# A minibinder interface with GTP-dependent dephospho-CoA kinase

The target is GTP-dependent dephospho-CoA kinase from unclassified Candidatus Hadarchaeia.

Target sequence: MLELPEEVRPLLKRPLGQLFPNVAAAIERLRQLHPSRLIAVGDVVTADLLEAGLRPDVAVVDMKVMRLPVDEKTKRAVEAFEATVVRVKNQAGSITPELREALEAAKPPLKIVVEGEEDLATLPAVLSAPLGSAVVYGQPGEGLVLVEVTEPKRREFEMLLKQFKTSR

Starting binder sequence: MEVFTLDYDENIPYEEVKKFMSQITGENFEDDYKEAKKVGVKAVYLLLVMLLYQAQEKDPRILDIDDKFDEKKNSFRLVVKMKPQ

This is the structural model for those sequences.
């Protein structure tokens, strides 16, 4: 299991890719990219993509329901997304072997349901994806971030992941 | 070809870091630097390397980024090679 070190934590407060106010603003860029694989990390981003007519190849979600009515609409959209379902455990501040293996072995369309937190899944998602893929995730209070999987981006994420502490 | 070098330890003022980074990218990183500096030299190192990779993705003039962190001295060196304007 990989655990987020204190030295990396402040770096993750920045958008790790191009920031858009919402999915609607990002749609033209996503269409222009023609990504090899589209990976969505987070329930809201997944639901927004589906509503806009974009089907992710892989969705990483936690599907938690105990919140506002808006959250229920999001949950229904994610539930209605037809895909193979794989369930993994991933506690806060970590990247578990189960999560990494599910992303590495992904056969789209795939819905990875995380018991715990999926926030760090963007890192293994980028590193597991073919070059030319797109990974999208929500940046709290700021919008949606689009990460294009390029060689420089892989080097950036490899550098970050190498800093994680191995446990167990 | 232009070559920019930063040698950093805990005694280097932000202004030297700002001068180095401004030769490569126009991104504002002062708040991020303040947060990383509270954590330590390694956090500053990782922040700057991350910012350099992000700059390289946008700017093909950035040809090479060489970085080395020295655990014993708690210091690092960054060397960036760029095409001239």
């Amino acid at each position: 299991m990989l655990e987020l070190p204190e030295e990396v934590r402040p770096l993750l407060k920045r958008p790790l890719g191009q920031l858009f106010p919402n999915v609607a603003a990002a749609i033209e860029r996503l269409r222009q990219l023609h990504p090899s694989r589209l990976i969505a990390v987070g329930d809201v981003v997944t639901a927004d993509l589906l509503e806009a007519g974009l089907r992710p190849d892989v969705a990483v979600v936690d599907m938690k329901v105990m919140r506002l009515p808006v959250d229920e609409k999001t949950k229904r959209a994610v539930e209605a997304f037809e895909a193979t379902v794989v369930r993994v455990k991933n506690q806060a501040g970590s990247i578990t072997p189960e999560l990494r293996e599910a992303l590495e072995a992904a056969k789209p369309p795939l819905k990875i349901v995380v018991e715990g937190e999926e926030d760090l899944a963007t890192l293994p998602a980028v590193l597991s994806a073919p070059l030319g893929s797109a990974v999208v995730y929500g940046q709290p209070g700021e919008g949606l971030v689009l990460v294009e999987v390029t060689e420089p981006k892989r080097r950036e994420f490899e550098m970050l992941l190498k800093q994680f502490k191995t446990s167990r | 070809m232009e070559v920019f070098t930063l040698d950093y330890d805990e005694n280097i003022p932000y202004e030297e870091v700002k001068k180095f980074m401004s030769q490569i990218t126009g991104e504002n990183f002062e708040d991020d630097y303040k947060e990383a500096k509270k954590v330590g030299v390694k956090a500053v190192y990782l922040l700057l390397v991350m910012l350099l990779y992000q700059a390289q993705e946008k700017d093909p003039r950035i040809l090479d980024i060489d970085d080395k962190f020295d655990e014993k001295k708690n210091s690092f060196r960054l060397v960036v090679k760029m095409k001239p304007q």

All structures and binding outcomes here are computed predictions, with no laboratory measurement behind them.

## Binder helix 3 and outlying positions

The first candidate makes two edits in the binder, L to I at position 46 and Q to M at position 54. The predicted binding call is a large loss. In the parent sequence, meaning the best design so far, L46 rests against target E7, M159 and Q163, while Q54 hydrogen-bonds to target E156. Isoleucine branches closer to the backbone, and methionine cannot donate that hydrogen bond. Either could matter, but the candidate has no reliable bound structure to inspect, and it is dropped.

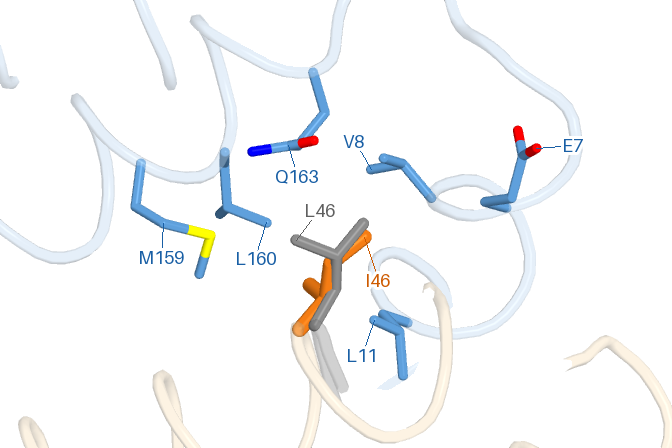
L to I at binder position 46, with the old side chain gray, the new one orange, and target E7, V8, L11, M159, L160 and Q163 blue. The close-ups each come from a single predicted structure, whose polar contacts are dashed; the description keeps to bonds found in a majority of the models.

With A to Y at position 43 and Q to Y at position 54, the variant's predicted affinity falls sharply. The binder's small A43 sits against target E7, where a tyrosine ring may not fit, and the other tyrosine replaces the amide that bonds to target E156. The binder cannot be placed with confidence, so both explanations are tentative. Neither edit is kept.

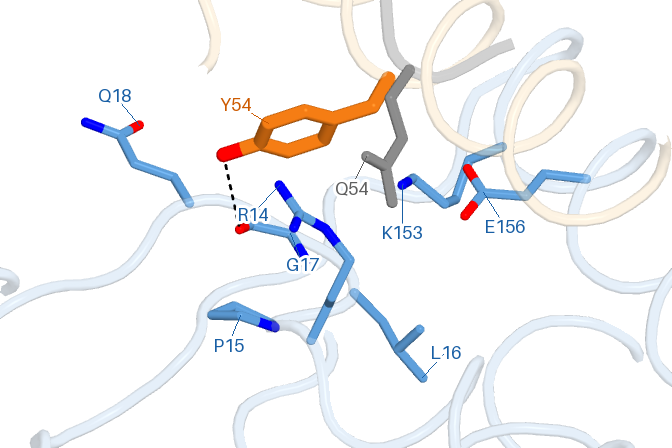
Q to Y at binder position 54, shown with target residues including R14, L16, K153 and E156.

When Y to L at position 14 is applied, binding is expected to stay about the same. This position lies in binder helix 1, where neither side chain makes lasting contact with the target. The parent sequence stands.

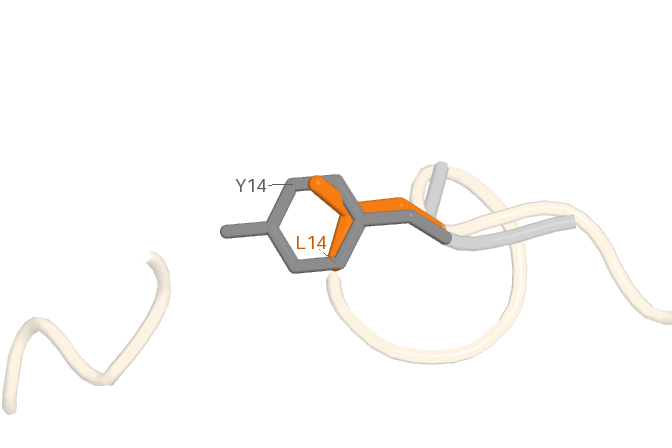
Y to L at binder position 14, with no target residue near enough to draw.

For N to S at position 28 with L to K at position 46, the predicted affinity class is severely compromised. Binder N28, in a loop, only grazes target R14, whereas L46 lies against target E7, M159 and Q163. A charge in place of that hydrocarbon side chain seems the likelier cause, although the edits come together and yield no dependable complex. Both are discarded.

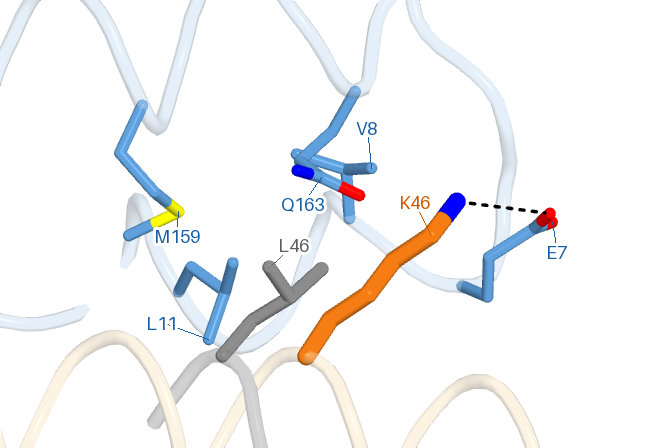
L to K at binder position 46, among target E7, V8, L11, M159 and Q163.

The computed binding call for V to P at position 41 with V to L at position 49 is essentially no change. Binder position 41 has no stable target contact before or after. L49 meets target M159 as the valine does, and binder Y53 now reaches M159 too. The extra packing brings no evident benefit, and the parent sequence is retained.

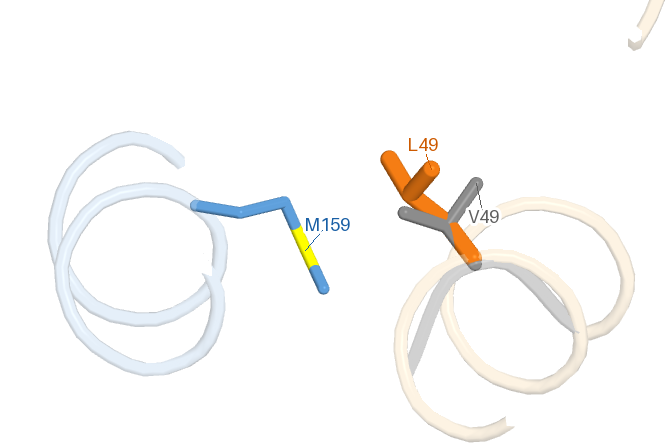
V to L at binder position 49, beside target M159.

With E to D at position 27, the variant's predicted affinity is roughly maintained. This binder loop residue keeps its negative charge and only brushes target R14 at either length. The edit is not carried forward.

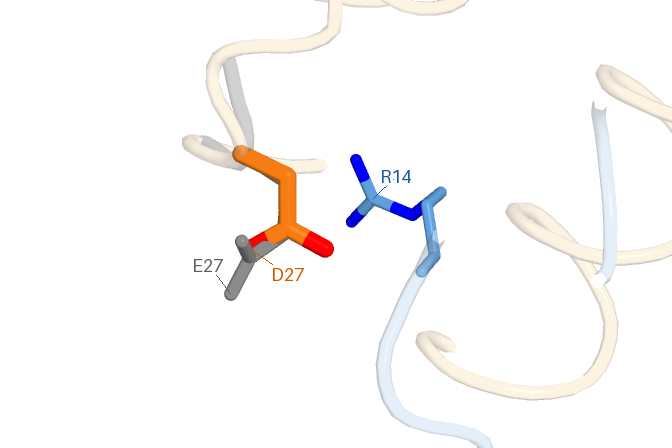
E to D at binder position 27, near target R14.

When A to K at position 43 and Q to D at position 54 are applied, binding is expected to weaken greatly. Lysine might complement the charge of target E7, but it needs far more room than the alanine that touches it. Aspartate is shorter than glutamine and lacks its amide for bonding to target E156. With no trustworthy bound model and neither edit tried alone, the cause stays open. Both are dropped.

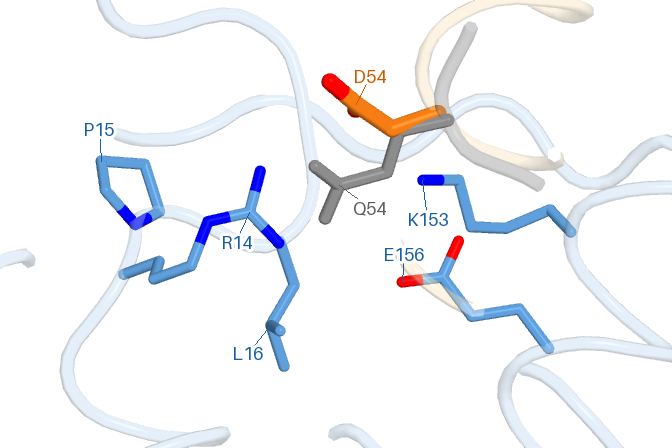
Q to D at binder position 54, with target R14, P15, L16, K153 and E156.

## Binder helix 2 and target P10

For A to V at position 36, the predicted affinity class is improved. The alanine, in binder helix 2, has no persistent target contact. Valine reaches target P10, and neighbouring binder E35 also settles against that proline. A somewhat larger nonpolar side chain plausibly closes a gap beside the hydrocarbon ring. V36 joins the parent sequence.

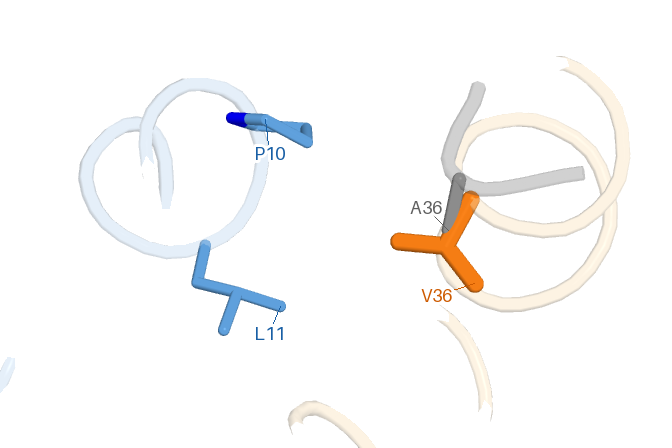
A to V at binder position 36, next to target P10 and L11.

The predicted binding call for E to P at position 35 with V to G at position 49 is a large gain. Locally, contacts disappear. P35 gives up the glutamate's packing against target P10 and its salt bridge to target K13, binder V36 also leaves P10, and G49 scarcely reaches target M159.

In exchange, binder Y45 now lies against target M159, and binder L46 extends its packing to target V8 and L160. The edits may let helix 3 seat more closely on this hydrophobic surface, though neither can be credited alone. Both enter the parent sequence, even though proline and glycine usually destabilize helices.

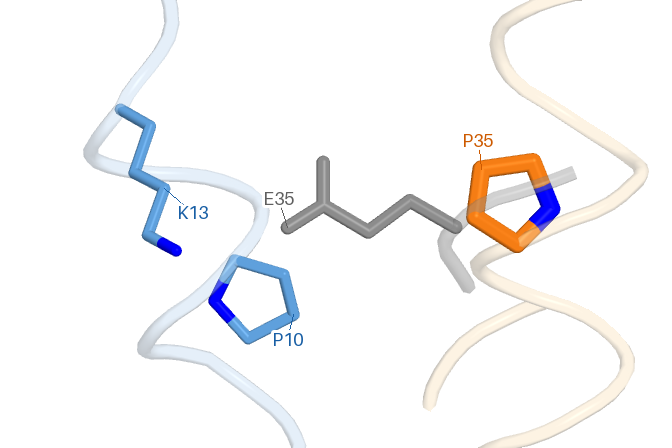
E to P at binder position 35, with target P10 and K13.

## Binder position 54, near target R14 and E156

With V to I at position 36 and Q to R at position 54, the variant's predicted affinity decreases. Binder R54 turns the hydrogen bond with target E156 into a salt bridge, while position 36 trades a faint touch on target L11 for one on target E7. The binder also shifts: its L46 gains target K162 and its Y53 gains target M159, but its K42 and A43 leave target E7, and K42 loses a hydrogen bond to target Q163. The displacement appears to cost more than the new charge pair returns. Neither edit is kept.

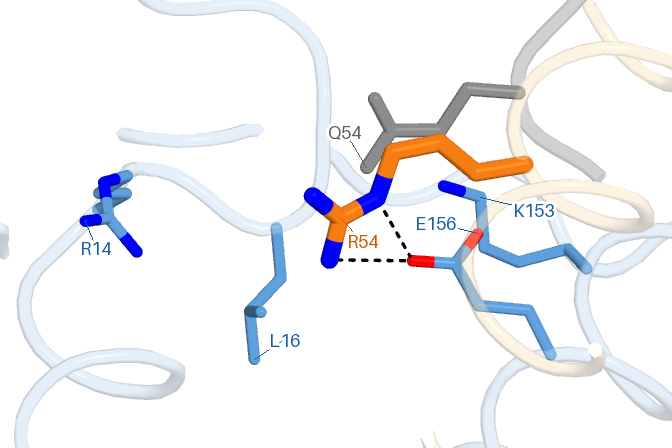
Q to R at binder position 54, among target R14, L16, K153 and E156.

When Q to E at position 54 and D to E at position 67 are applied, binding is expected to strengthen. Binder E54 gives up the hydrogen bond to target E156 and forms a salt bridge with target R14, while staying near the like charge of E156. Position 67, on binder strand 2, contacts target M159 before and after, and binder D64 loses its salt bridge to target R155.

The attraction to R14 may outweigh these costs, although the paired edits prevent a firm attribution. The earlier aspartate at position 54 may be too short for this pairing, or its companion K43 may mask any benefit. Both glutamates pass into the parent sequence.

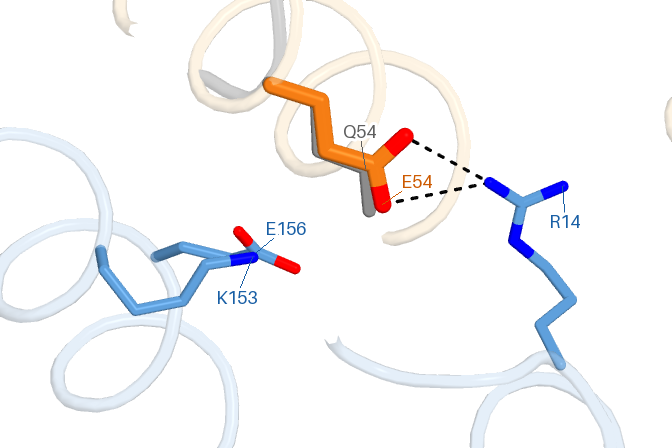
Q to E at binder position 54, with target R14, K153 and E156.

## The nonpolar face of binder helix 3

For L to Q at position 47, the predicted affinity class is compromised. Glutamine still touches target L11, but a polar amide is probably a poorer partner for it than leucine. The effects spread along the binder: D32 loses its salt bridge to target R14, and A43 and L46 come away from target E7. A new salt bridge from binder K42 to E7 apparently does not compensate, so L47 stays.

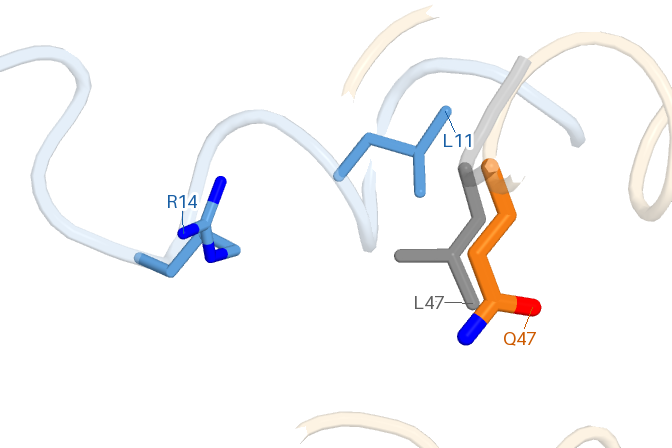
L to Q at binder position 47, beside target L11 and R14.

The computed binding call for Y to I at position 45 with Y to L at position 53 is a large loss. In the parent sequence, Y45 covers target M159, and Y53 lies along target P152, R155 and E156. The smaller replacements give no well-defined complex, which suggests that hydrophobicity alone cannot stand in for at least one of these rings. The edits are dropped.

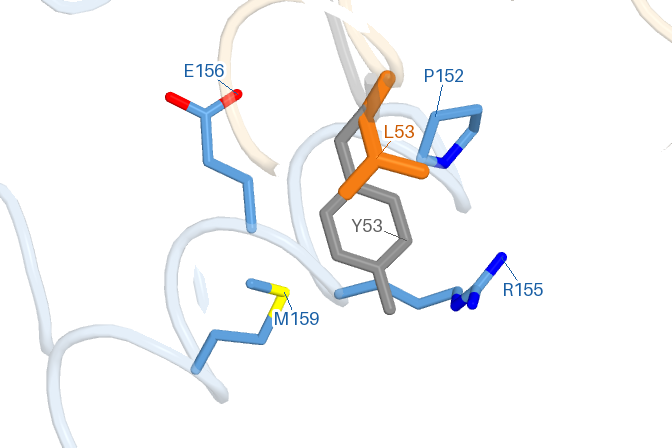
Y to L at binder position 53, with target P152, R155, E156 and M159.

With Y to Q at position 45 and Y to R at position 53, the variant's predicted affinity drops steeply. The same binder rings are removed, and again no convincing bound arrangement emerges. Glutamine offers target M159 less nonpolar surface, and arginine could be repelled by target R155 even if drawn to E156. Their separate contributions are unknown, and the parent sequence keeps both tyrosines.

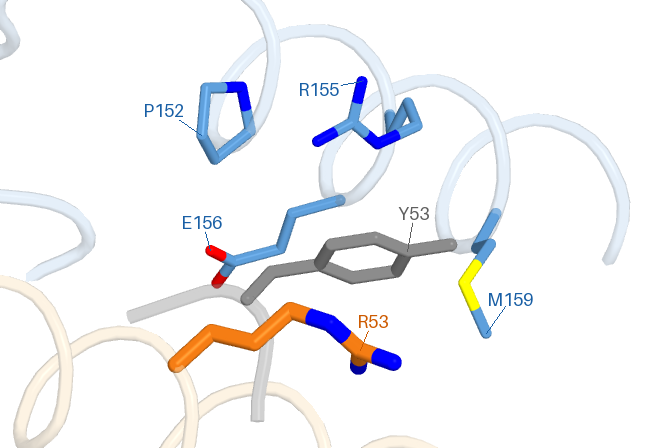
Y to R at binder position 53, with target P152, R155, E156 and M159.

When L to I at position 46 is applied alone, binding is expected to weaken greatly. Binder L46 spans target E7, V8, L11, M159, L160 and Q163, of which isoleucine retains only L11 and Q163. Binder V36 picks up target L11, but binder K42 loses its hydrogen bond to Q163, and binder A43 and E57 leave target E7 and P152, respectively. Because the two side chains are isomers, this points to shape as the deciding property. L46 is retained.

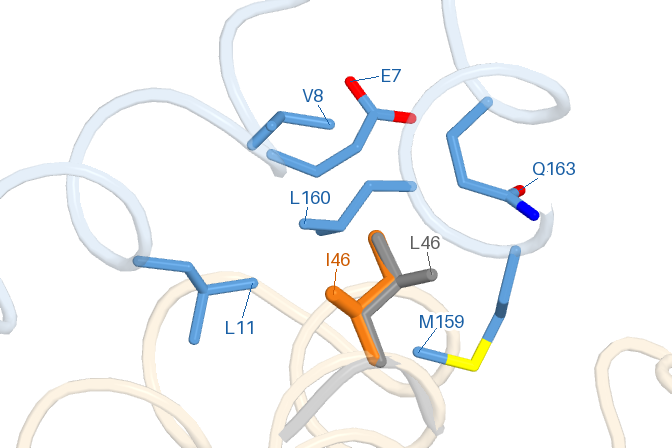
L to I at binder position 46, surrounded by target E7, V8, L11, M159, L160 and Q163.

## The whole interface

The best design carries P35, V36, G49, E54 and E67, and is predicted to bind far better than the starting binder, with a confidently modelled interface.

Final binder sequence: MEVFTLDYDENIPYEEVKKFMSQITGENFEDDYKPVKKVGVKAVYLLLGMLLYEAQEKDPRILDIDEKFDEKKNSFRLVVKMKPQ

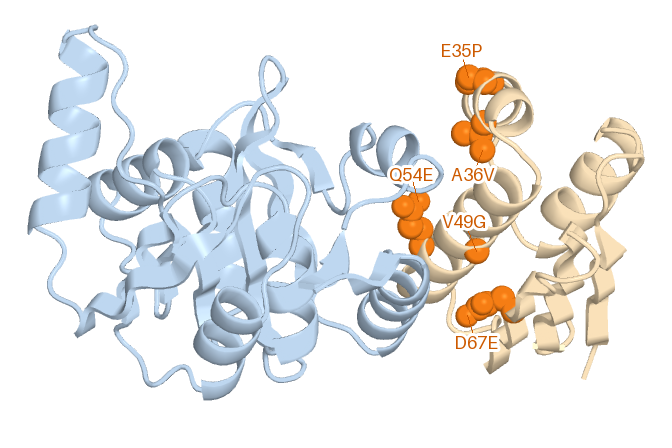
The final complex, with the target pale blue, the binder pale orange, and side chains that differ from the start as orange spheres.

The predictions favor a binder whose helix 3 lays nonpolar side chains across target V8, L11, M159 and L160. Leucine at binder positions 46 and 47 has the most direct support, with M50 packing alongside. Tyrosines at 45 and 53 are favored as a pair, covering target M159 and the stretch from P152 to E156. Small A43 fits against target E7, and P35 with G49 is favored as a combination.

Around this core, the predictions favor acidic binder residues facing the target's basic ones: D32 and E54 toward R14, and E57 toward K153. The support for E54 comes jointly with E67, and binder K42 adds a hydrogen bond to target Q163.

The predictions argue against isoleucine at binder position 46 and glutamine at 47. Paired edits also suggest avoiding lysine at 46, bulky side chains at 43, replacement of both tyrosines, and the combination of I36 and R54, which gains a salt bridge but displaces the binder.